Nanobody designs against a Piscirickettsiaceae RNA-binding protein

The binder covers a largely helical face of its target, an RNA-binding protein from Piscirickettsiaceae (possibly one domain of a longer chain). The patch takes in helices near both ends of the sequence, the tip of a central helix, the edge of a strand and neighboring loops. All structures and outcomes here are model predictions, and experiments might show different effects on binding.

Target sequence: MALTIQQKKALRGLAHHLNPVIQIGAKGVTDALMDELNSTLDHHELIKIRINEGDREERKAIIEAVVNATGAELVQSIGKVFVLFRRNPEKKDSDFAQLR

Starting nanobody (VHH): QVQLVESGGGLVQAGDSLRLSCAASGLTFRDYIMGWFRQAPGREREFVASINGDGSTPYGTDSVKGRFAISRDNAKNTMYLQMNSLKPEDTAVYYCAALDESIGTERKLYWGQGTQVTVSS

Predicted starting complex, target first:
């Protein structure tokens, strides 16, 4: 189920203070990056990612590719960073359930 | 065990001020992003304000800008929400939240049980 506007605002408020945990370099979207992204989303659900290189259009294309490949919700995109959210239904203590 | 306990809610008139407190225990307080959320009956829980671990960077939603101020005192393991110029639409249960900034273990978001704020016109 897609996030509501209020849910995205809540996630942005929390994510504002997070540091990027994954950096995307010159090689772009690789299989190794996708493995890291999926594992990190499963563990943390809400993550911030930095794209180190590329102009604005190249960064936009990377974000679209990552969103499509992970199935994550795009919460925010500002400059070289973007925020993803993906629920892991196997987590017993879904910490974000209260935001629904 | 992590515990978050809110206090300071009550019944007030439009234009009044209140100060909410959130006392935290069972965690290394300075390692947590702290936040305030609120929920009115029949509505989704909404973000009000958040603050980083050392307290240097407050952040708040547009609807409360200039009226509400978040702060924290890490020596007392306590977060605050100063609410000024209260309006009837601020009526809600206010929840304290704590999010672990670190990435060494599974990230968890903790919630308090809430404190009621009622603003009459």
């Amino acid at each position: 189920m897609a996030l509501t506007i209020q849910q995205k605002k809540a996630l942005r408020g929390l994510a504002h203070h997070l540091n990027p945990v994954i950096q995307i370099g010159a090689k772009g979207v690789t299989d190794a990056l996708m493995d890291e992204l999926n594992s990190t989303l499963d563990h943390h659900e809400l993550i911030k990612i930095r794209i180190n290189e590329g102009d604005r259009e190249e960064r936009k294309a990377i974000i679209e590719a990552v969103v499509n490949a992970t199935g994550a919700e795009l919460v925010q995109s500002i400059g070289k960073v973007f925020v993803l959210f993906r629920r892991n239904p196997e987590k017993k203590d879904s910490d974000f359930a209260q935001l629904r | 065990q992590v515990q978050l306990v809110e206090s300071g809610g009550g019944l007030v008139q439009a234009g009044d001020s209140l100060r909410l407190s959130c006392a935290a225990s069972g965690l290394t307080f300075r390692d947590y992003i702290m936040g305030w959320f609120r929920q009115a009956p029949g509505r989704e829980r909404e973000f009000v304000a958040s603050i980083n671990g050392d307290g240097s960077t407050p952040y708040g939603t547009d609807s409360v800008k200039g009226r509400f101020a978040i702060s924290r005192d890490n020596a007392k393991n306590t977060m605050y929400l100063q609410m000024n110029s209260l309006k009837p639409e601020d009526t809600a249960v206010y929840y304290c939240a704590a999010l672990d900034e670190s990435i060494g273990t599974e990230r968890k978001l903790y919630w308090g049980q809430g404190t009621q704020v009622t603003v009459s016109s």

Residues are numbered sequentially along each chain, with no antibody numbering scheme. At the start, the binder's CDR1, CDR2 and framework residues Phe37 and Phe47 cover the target helix running through Ala10, Gly13, Leu14 and His17. CDR3 reaches the target's Leu18, Val21, His44 and Leu46, and, together with framework Trp111, the stretch from Lys91 onward. Each design makes one swap in the parent, meaning the best design so far, and is compared with it.

Y59N, in CDR2, ranks lower than the parent. The binder's Tyr59 lies against Gly13 and His16 of the target, and with asparagine the model cannot place the binder reliably. Glycine leaves a flat spot on a helix, which a broad ring probably covers better than a short amide can.

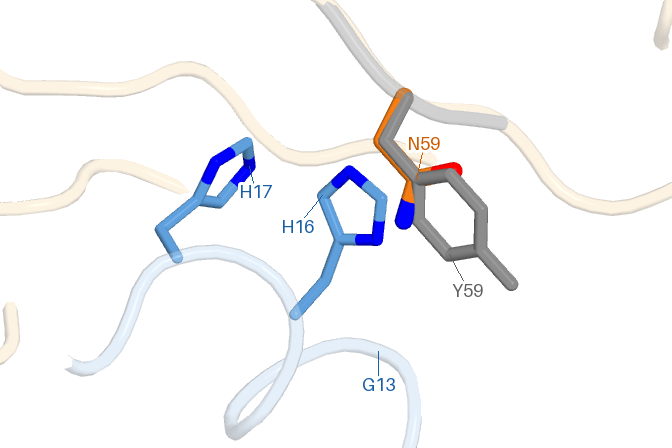
Y59N beside target Gly13, His16 and His17, with the old side chain in gray, the new one in orange and target residues in blue. Only one of the repeated predictions is pictured each time, with dashes for its possible hydrogen bonds; only those that persist from model to model count as bonds in the text.

S50H, also in CDR2, is strongly disfavored by the calculation. The binder's Ser50 hydrogen-bonds to the target's His17 and to the backbone of Gly13, while the histidine variant has no dependable binding geometry. A serine that reaches the helix backbone sits very close to it, so an imidazole ring may simply not fit.

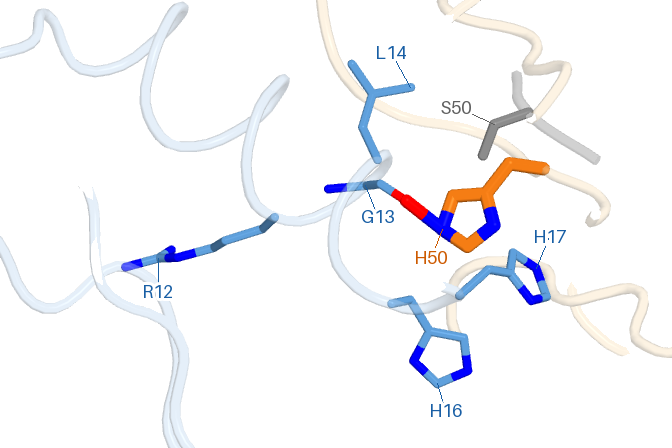
S50H with target Arg12, Gly13, Leu14, His16 and His17.

T105G, in CDR3, leaves the ranking about where it was. The binder's Thr105 only grazes the target's His43 and His44, and glycine keeps a faint contact with His44. The side chain appears to contribute little, and the parent is retained.

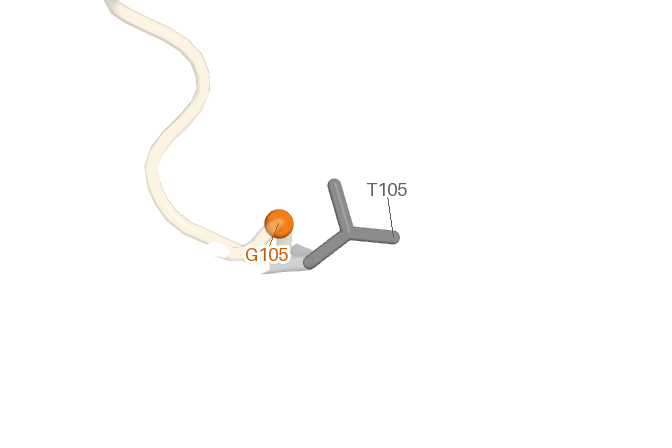
T105G, with no target residue near enough to be drawn.

With S50N, the modelled interface deteriorates sharply. No trustworthy placement emerges to show whether asparagine could replace the serine's hydrogen bonds to target Gly13 and His17. An amide can both donate and accept such bonds, so the likelier problem is its greater size and different reach.

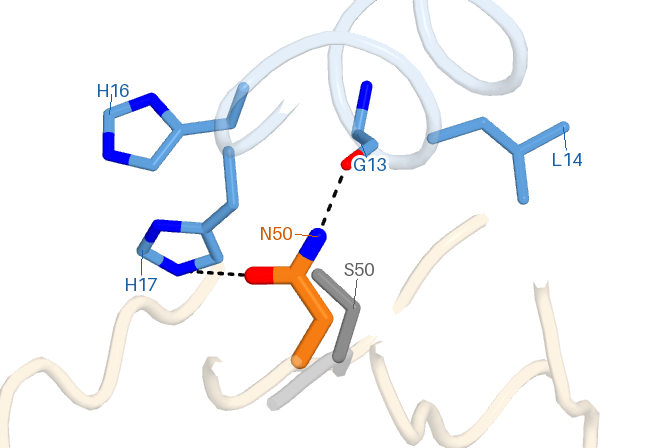
S50N near target Gly13, Leu14, His16 and His17.

N52E ranks worse. Glutamate at this CDR2 position still rests against the target's His17, as asparagine does, and the binder's Leu99 picks up a contact with target Leu18. However, the backbone of neighboring binder Ile51 loses its hydrogen bond to His17. The longer, charged side chain may disturb how the loop sits around that histidine.

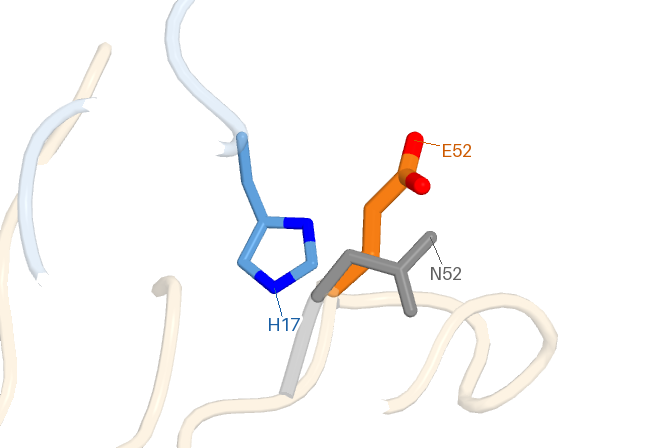
N52E next to target His17.

K108W, in CDR3, ranks far lower. The binder's Lys108 forms a salt bridge with the target's Asp93, and the tryptophan variant leaves the model unsure how the proteins meet. The swap both removes a complementary charge and adds a bulky ring, and this design cannot tell those effects apart.

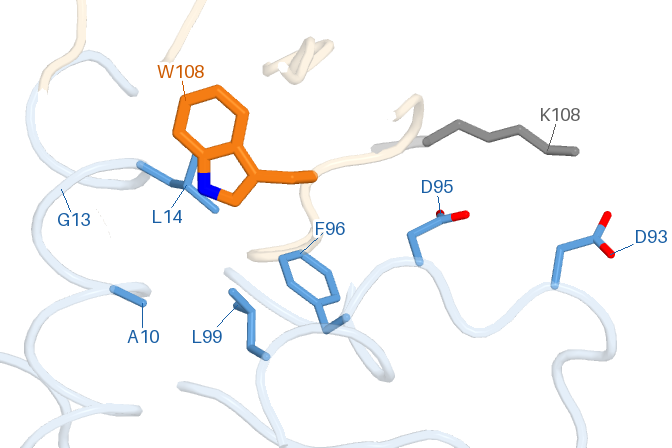
K108W laid onto the parent's pose, with target residues including Leu14, Asp93, Asp95 and Phe96.

The calculation heavily disfavors R107Y. Arg107, in the binder's CDR3, lies along the target's Leu18 and His44 and hydrogen-bonds to the backbone of Leu46. With tyrosine, no reliable complex is predicted. Arginine offers a flexible, partly nonpolar stem ending in hydrogen-bond donors, a combination that a rigid ring probably cannot reproduce here.

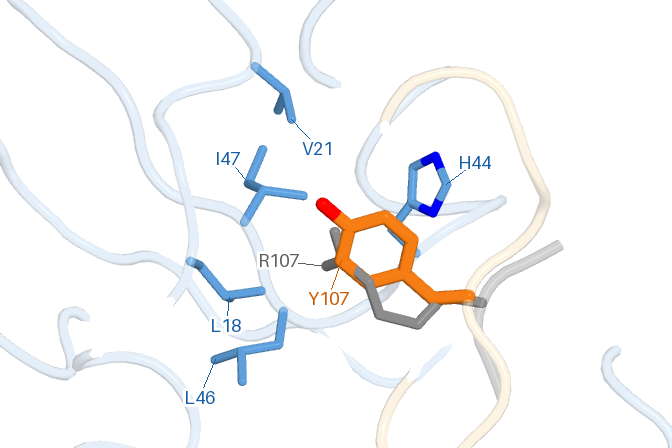
R107Y among target Leu18, Val21, His44, Leu46 and Ile47.

T105V makes no appreciable difference to the ranking, and the parent stays. Valine has much the same shape as threonine without the hydroxyl, and it brushes the target's His43 and His44 just as lightly. Together with the glycine result, this suggests a tolerant position at the rim of the interface.

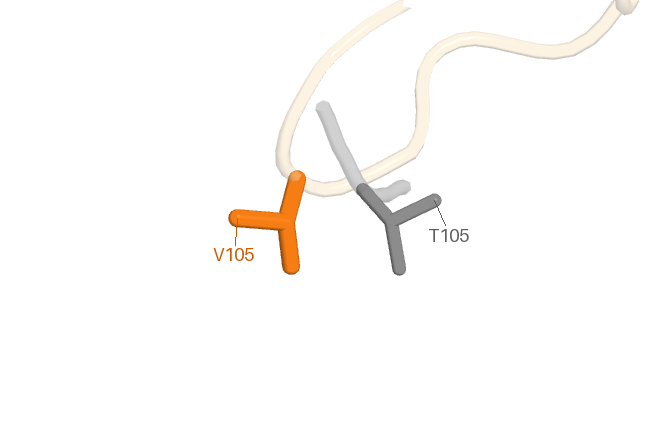
T105V, with no target residue within drawing range.

With I103Y, the modelled interface improves. The binder's Ile103, in CDR3, contacts only Val21 of the target. Tyrosine keeps that contact, extends to His44 and Ile47, and hydrogen-bonds to the backbone at Asn19 and Lys48. The backbone of binder Lys108 also gains a hydrogen bond to target Asp95. The ring seems to fill the space between the target's loop and strand while its hydroxyl finds polar partners. This design becomes the parent.

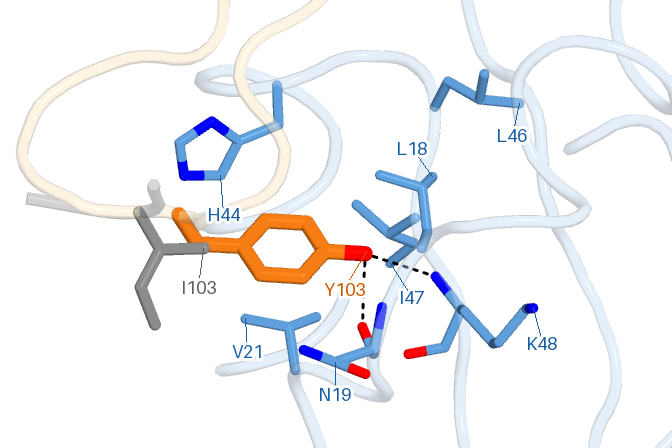
I103Y with target residues including Asn19, Val21, His44, Ile47 and Lys48.

Y59D ranks below the new parent. Aspartate still touches the target's His16 but no longer covers Gly13. Contacts also shift in CDR3: binder Glu101 and Ser102 gain hydrogen bonds to target Asn19, and Tyr103 reaches Leu18, while binder Arg107 loses its Leu18 contact and a backbone hydrogen bond to His44. The new bond from binder Lys108 to Asp95 goes too. As with asparagine, a short polar side chain looks like a poor substitute for the ring.

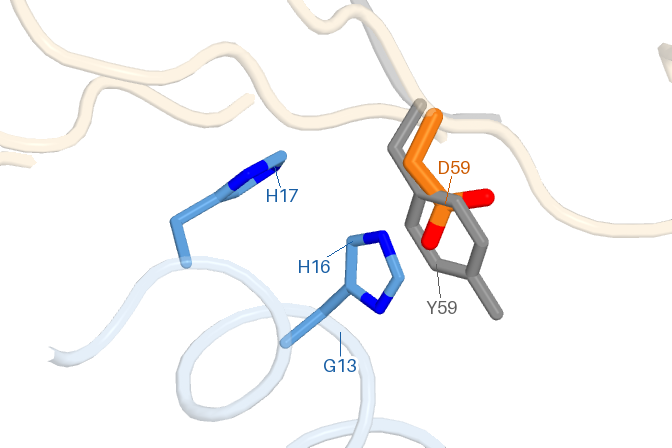
Y59D beside target Gly13, His16 and His17.

L99M, in CDR3, is favored by the calculation. In the parent, the binder's Leu99 only skims the target's Leu14, Leu46 and Phe96. Methionine settles against all of them and against Leu18, probably because its longer, unbranched chain reaches further into this hydrophobic cluster. Binder Tyr103 gains contact with Leu18 and binder Arg107 with Phe96, although the salt bridge from binder Lys108 to Asp93 disappears. Met99 joins Tyr103 in the parent.

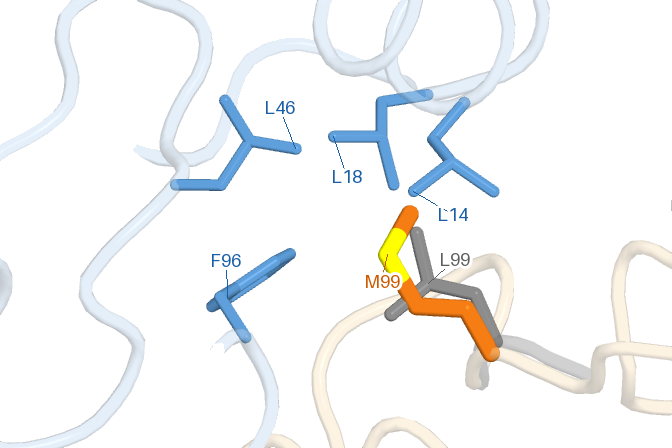
L99M among target Leu14, Leu18, Leu46 and Phe96.

Y103I, which restores the original residue alongside Met99, ranks lower. Isoleucine touches the target's Val21 and His44 but gives up Leu18, Ile47 and the hydrogen bonds to the Asn19 and Lys48 backbone. Binder Arg107 also leaves Phe96. New contacts from binder Thr105 to His44 and binder Glu106 to Lys91 apparently do not compensate, so tyrosine keeps its advantage in this background.

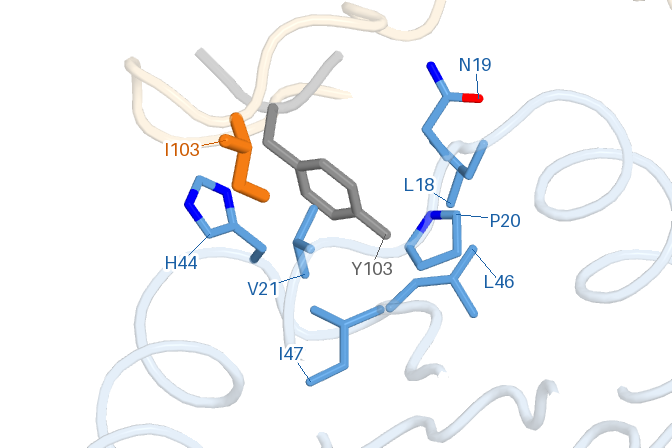
Y103I with target residues including Leu18, Asn19, Val21, His44 and Ile47.

The modelled interface deteriorates with I33G, in CDR1. The binder's Ile33 leans on the target's His17 and Leu18, whereas glycine makes no lasting contact. Binder Thr57 and Glu101 move in on His17, and Glu101 bonds to the Asn19 backbone. Meanwhile binder Phe47 loses target Ala10, and both Ser50 and Tyr59 lose target Gly13. Isoleucine thus seems to help seat the binder along the whole helix.

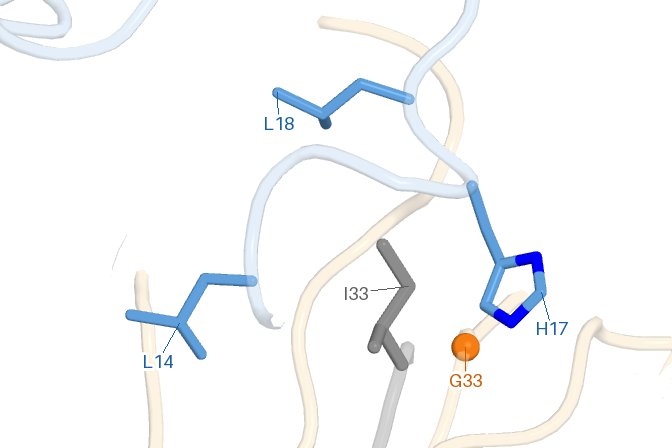
I33G near target Leu14, His17 and Leu18.

Y103W ranks worse than the parent. Tryptophan preserves the contacts with target Leu18, Val21, His44 and Ile47 and the hydrogen bond to the Asn19 backbone, but not the one to Lys48. Binder Met99 also loses target Leu46, and binder Glu106 loses its salt bridge to Lys91. The larger indole lacks tyrosine's hydroxyl and may nudge the rest of the loop out of place.

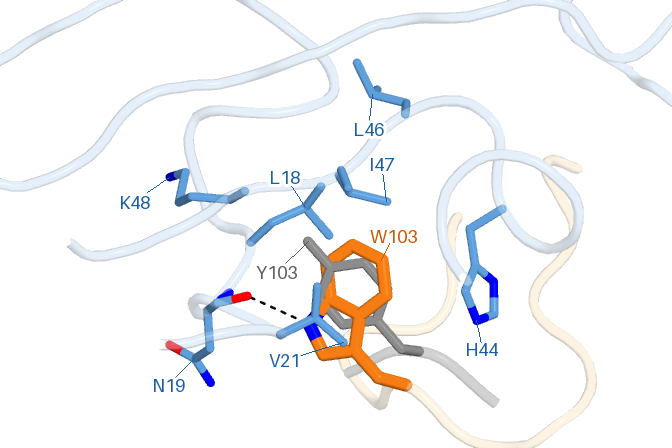
Y103W with target residues including Leu18, Asn19, Val21, Ile47 and Lys48.

Y103R is disfavored by the calculation. Arginine holds no consistent contact with the target, so the packing and hydrogen bonds of tyrosine are all lost. Elsewhere, the backbone of binder Leu109 gains a bond to target Asp95, while binder Arg107 parts from Phe96. Length and hydrogen-bond donors appear insufficient on this fairly nonpolar patch.

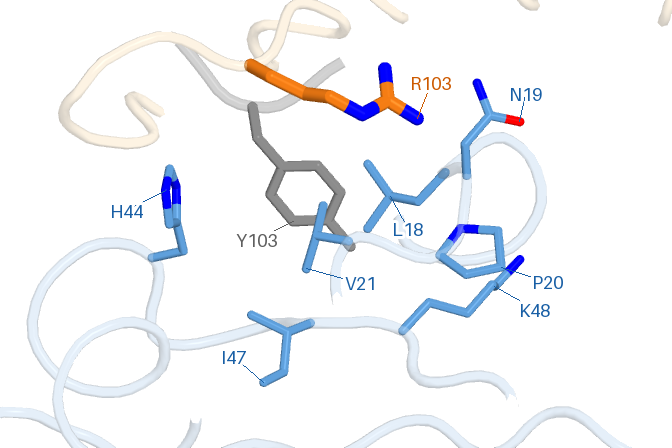
Y103R near target residues including Asn19, Val21, His44, Ile47 and Lys48.

E106P, in CDR3, ranks higher. The binder's Glu106 forms a salt bridge with the target's Lys91, and proline trades this for contact with His43. The backbones of binder Tyr103 and Thr105 both gain hydrogen bonds to target His44. Proline restricts backbone rotation, so it may hold the loop in a shape that suits the end of this helix. The swap is carried forward with Met99 and Tyr103.

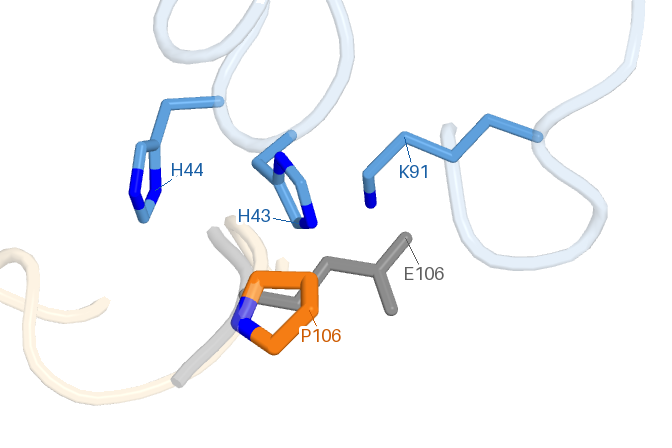
E106P with target His43, His44 and Lys91.

Y103Q ranks far worse than this parent. Glutamine makes only a glancing contact with the target's Val21, with none of tyrosine's bonds to Asn19, Lys48 or His44. Binder Met99 loses target Leu46, and binder Arg107 loses Phe96. A flexible polar side chain again fails to occupy the site, and the neighboring CDR3 contacts seem to loosen with it.

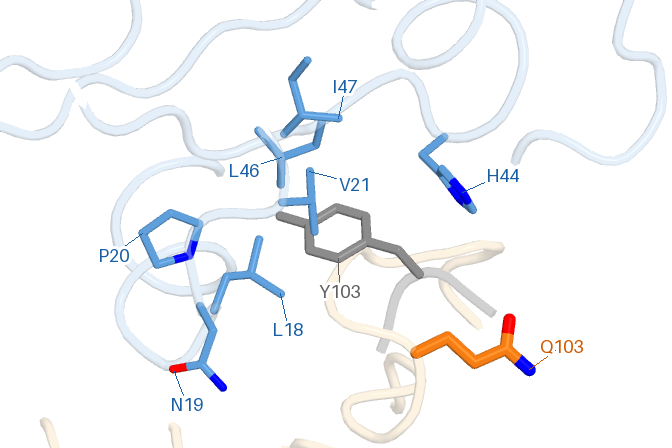
Y103Q with target residues including Leu18, Asn19, Val21, His44 and Ile47.

P106F brings a large deterioration of the modelled interface. Where proline touches the target's His43, phenylalanine lies against Leu14 and Phe96, which points to a substantial rearrangement. Binder Thr57 and Trp111 gain hydrogen bonds to His17 and Gln98 respectively. However, binder Ser50 and Tyr59 lose target Gly13, and binder Ile51 loses its bond to His17. The ring appears to find hydrophobic partners at the expense of the CDR2 fit.

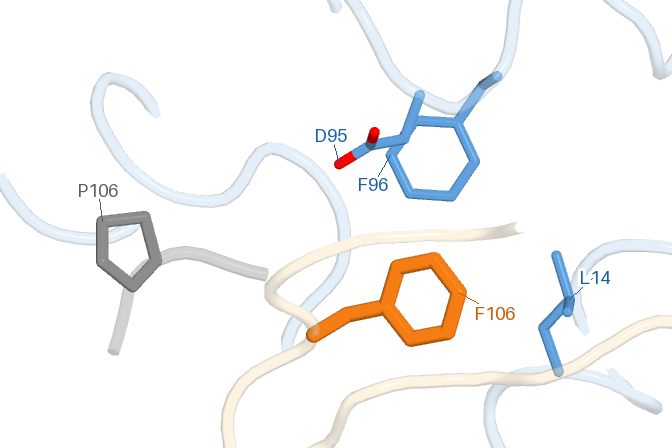
P106F with target Leu14, Asp95 and Phe96, the parent binder laid onto the new pose.

S50L ranks much lower, and the model finds no convincing placement for the binder. Leucine is larger than serine and its side chain cannot hydrogen-bond to target Gly13 or His17. Histidine, asparagine and leucine differ widely in polarity yet share this outcome, which makes lack of room the simplest explanation.

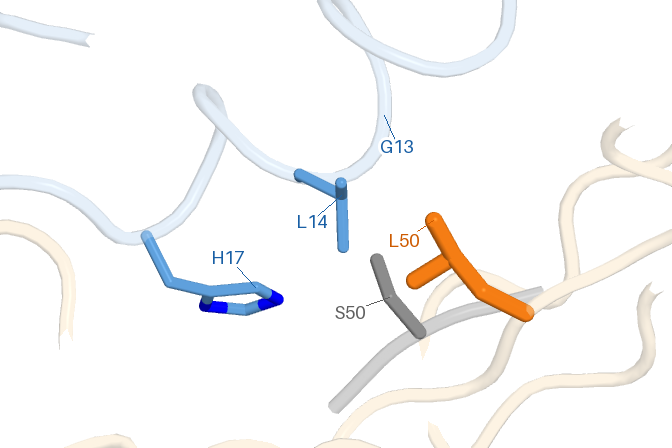
S50L beside target Gly13, Leu14 and His17.

The best design overall is L99M/I103Y/E106P, with every retained swap in CDR3. It ranks far better than the starting nanobody, and its interface is predicted with confidence.

Final sequence: QVQLVESGGGLVQAGDSLRLSCAASGLTFRDYIMGWFRQAPGREREFVASINGDGSTPYGTDSVKGRFAISRDNAKNTMYLQMNSLKPEDTAVYYCAAMDESYGTPRKLYWGQGTQVTVSS

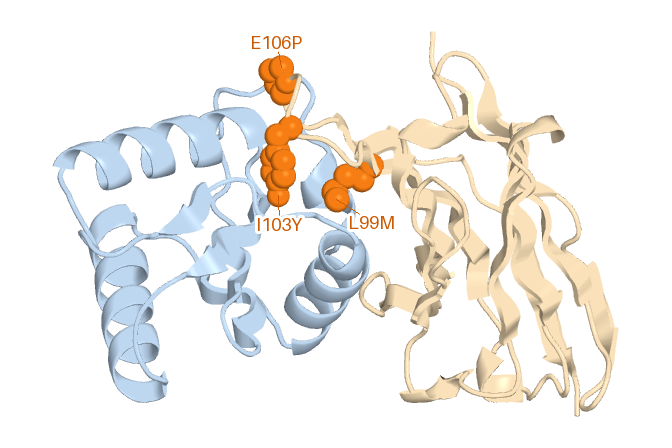
The whole final complex, with the target in pale blue, the binder in pale orange and the side chains changed by L99M/I103Y/E106P as orange spheres.

Along the target helix bearing Gly13 and His17, the predictions favor a close fit. The binder needs a small hydroxyl side chain at position 50, a broad ring at 59 and nonpolar bulk at 33, and asparagine does better than glutamate at 52. Larger residues at 50, short polar ones at 59 and glycine at 33 are best avoided. Binder framework residues Phe37, Glu44, Phe47 and Trp111 also contact the target, but their requirements are untested.

In CDR3, the predictions favor a flexible hydrophobic side chain, methionine, at binder position 99 for the target's Leu14, Leu18, Leu46 and Phe96. Position 103 wants tyrosine, which combines a ring against target Val21, His44 and Ile47 with hydrogen bonds to the target backbone. Isoleucine, tryptophan, arginine and glutamine all rank below it. Proline suits binder position 106, arginine 107 and lysine 108, and the aromatic replacements tried at these sites are strongly disfavored, while position 105 tolerates glycine or valine. The salt bridges to target Lys91 and Asp93 are each lost in a design that ranks higher, so the calculation appears to value snug packing and hydrogen bonds involving the backbone above keeping those charge pairs.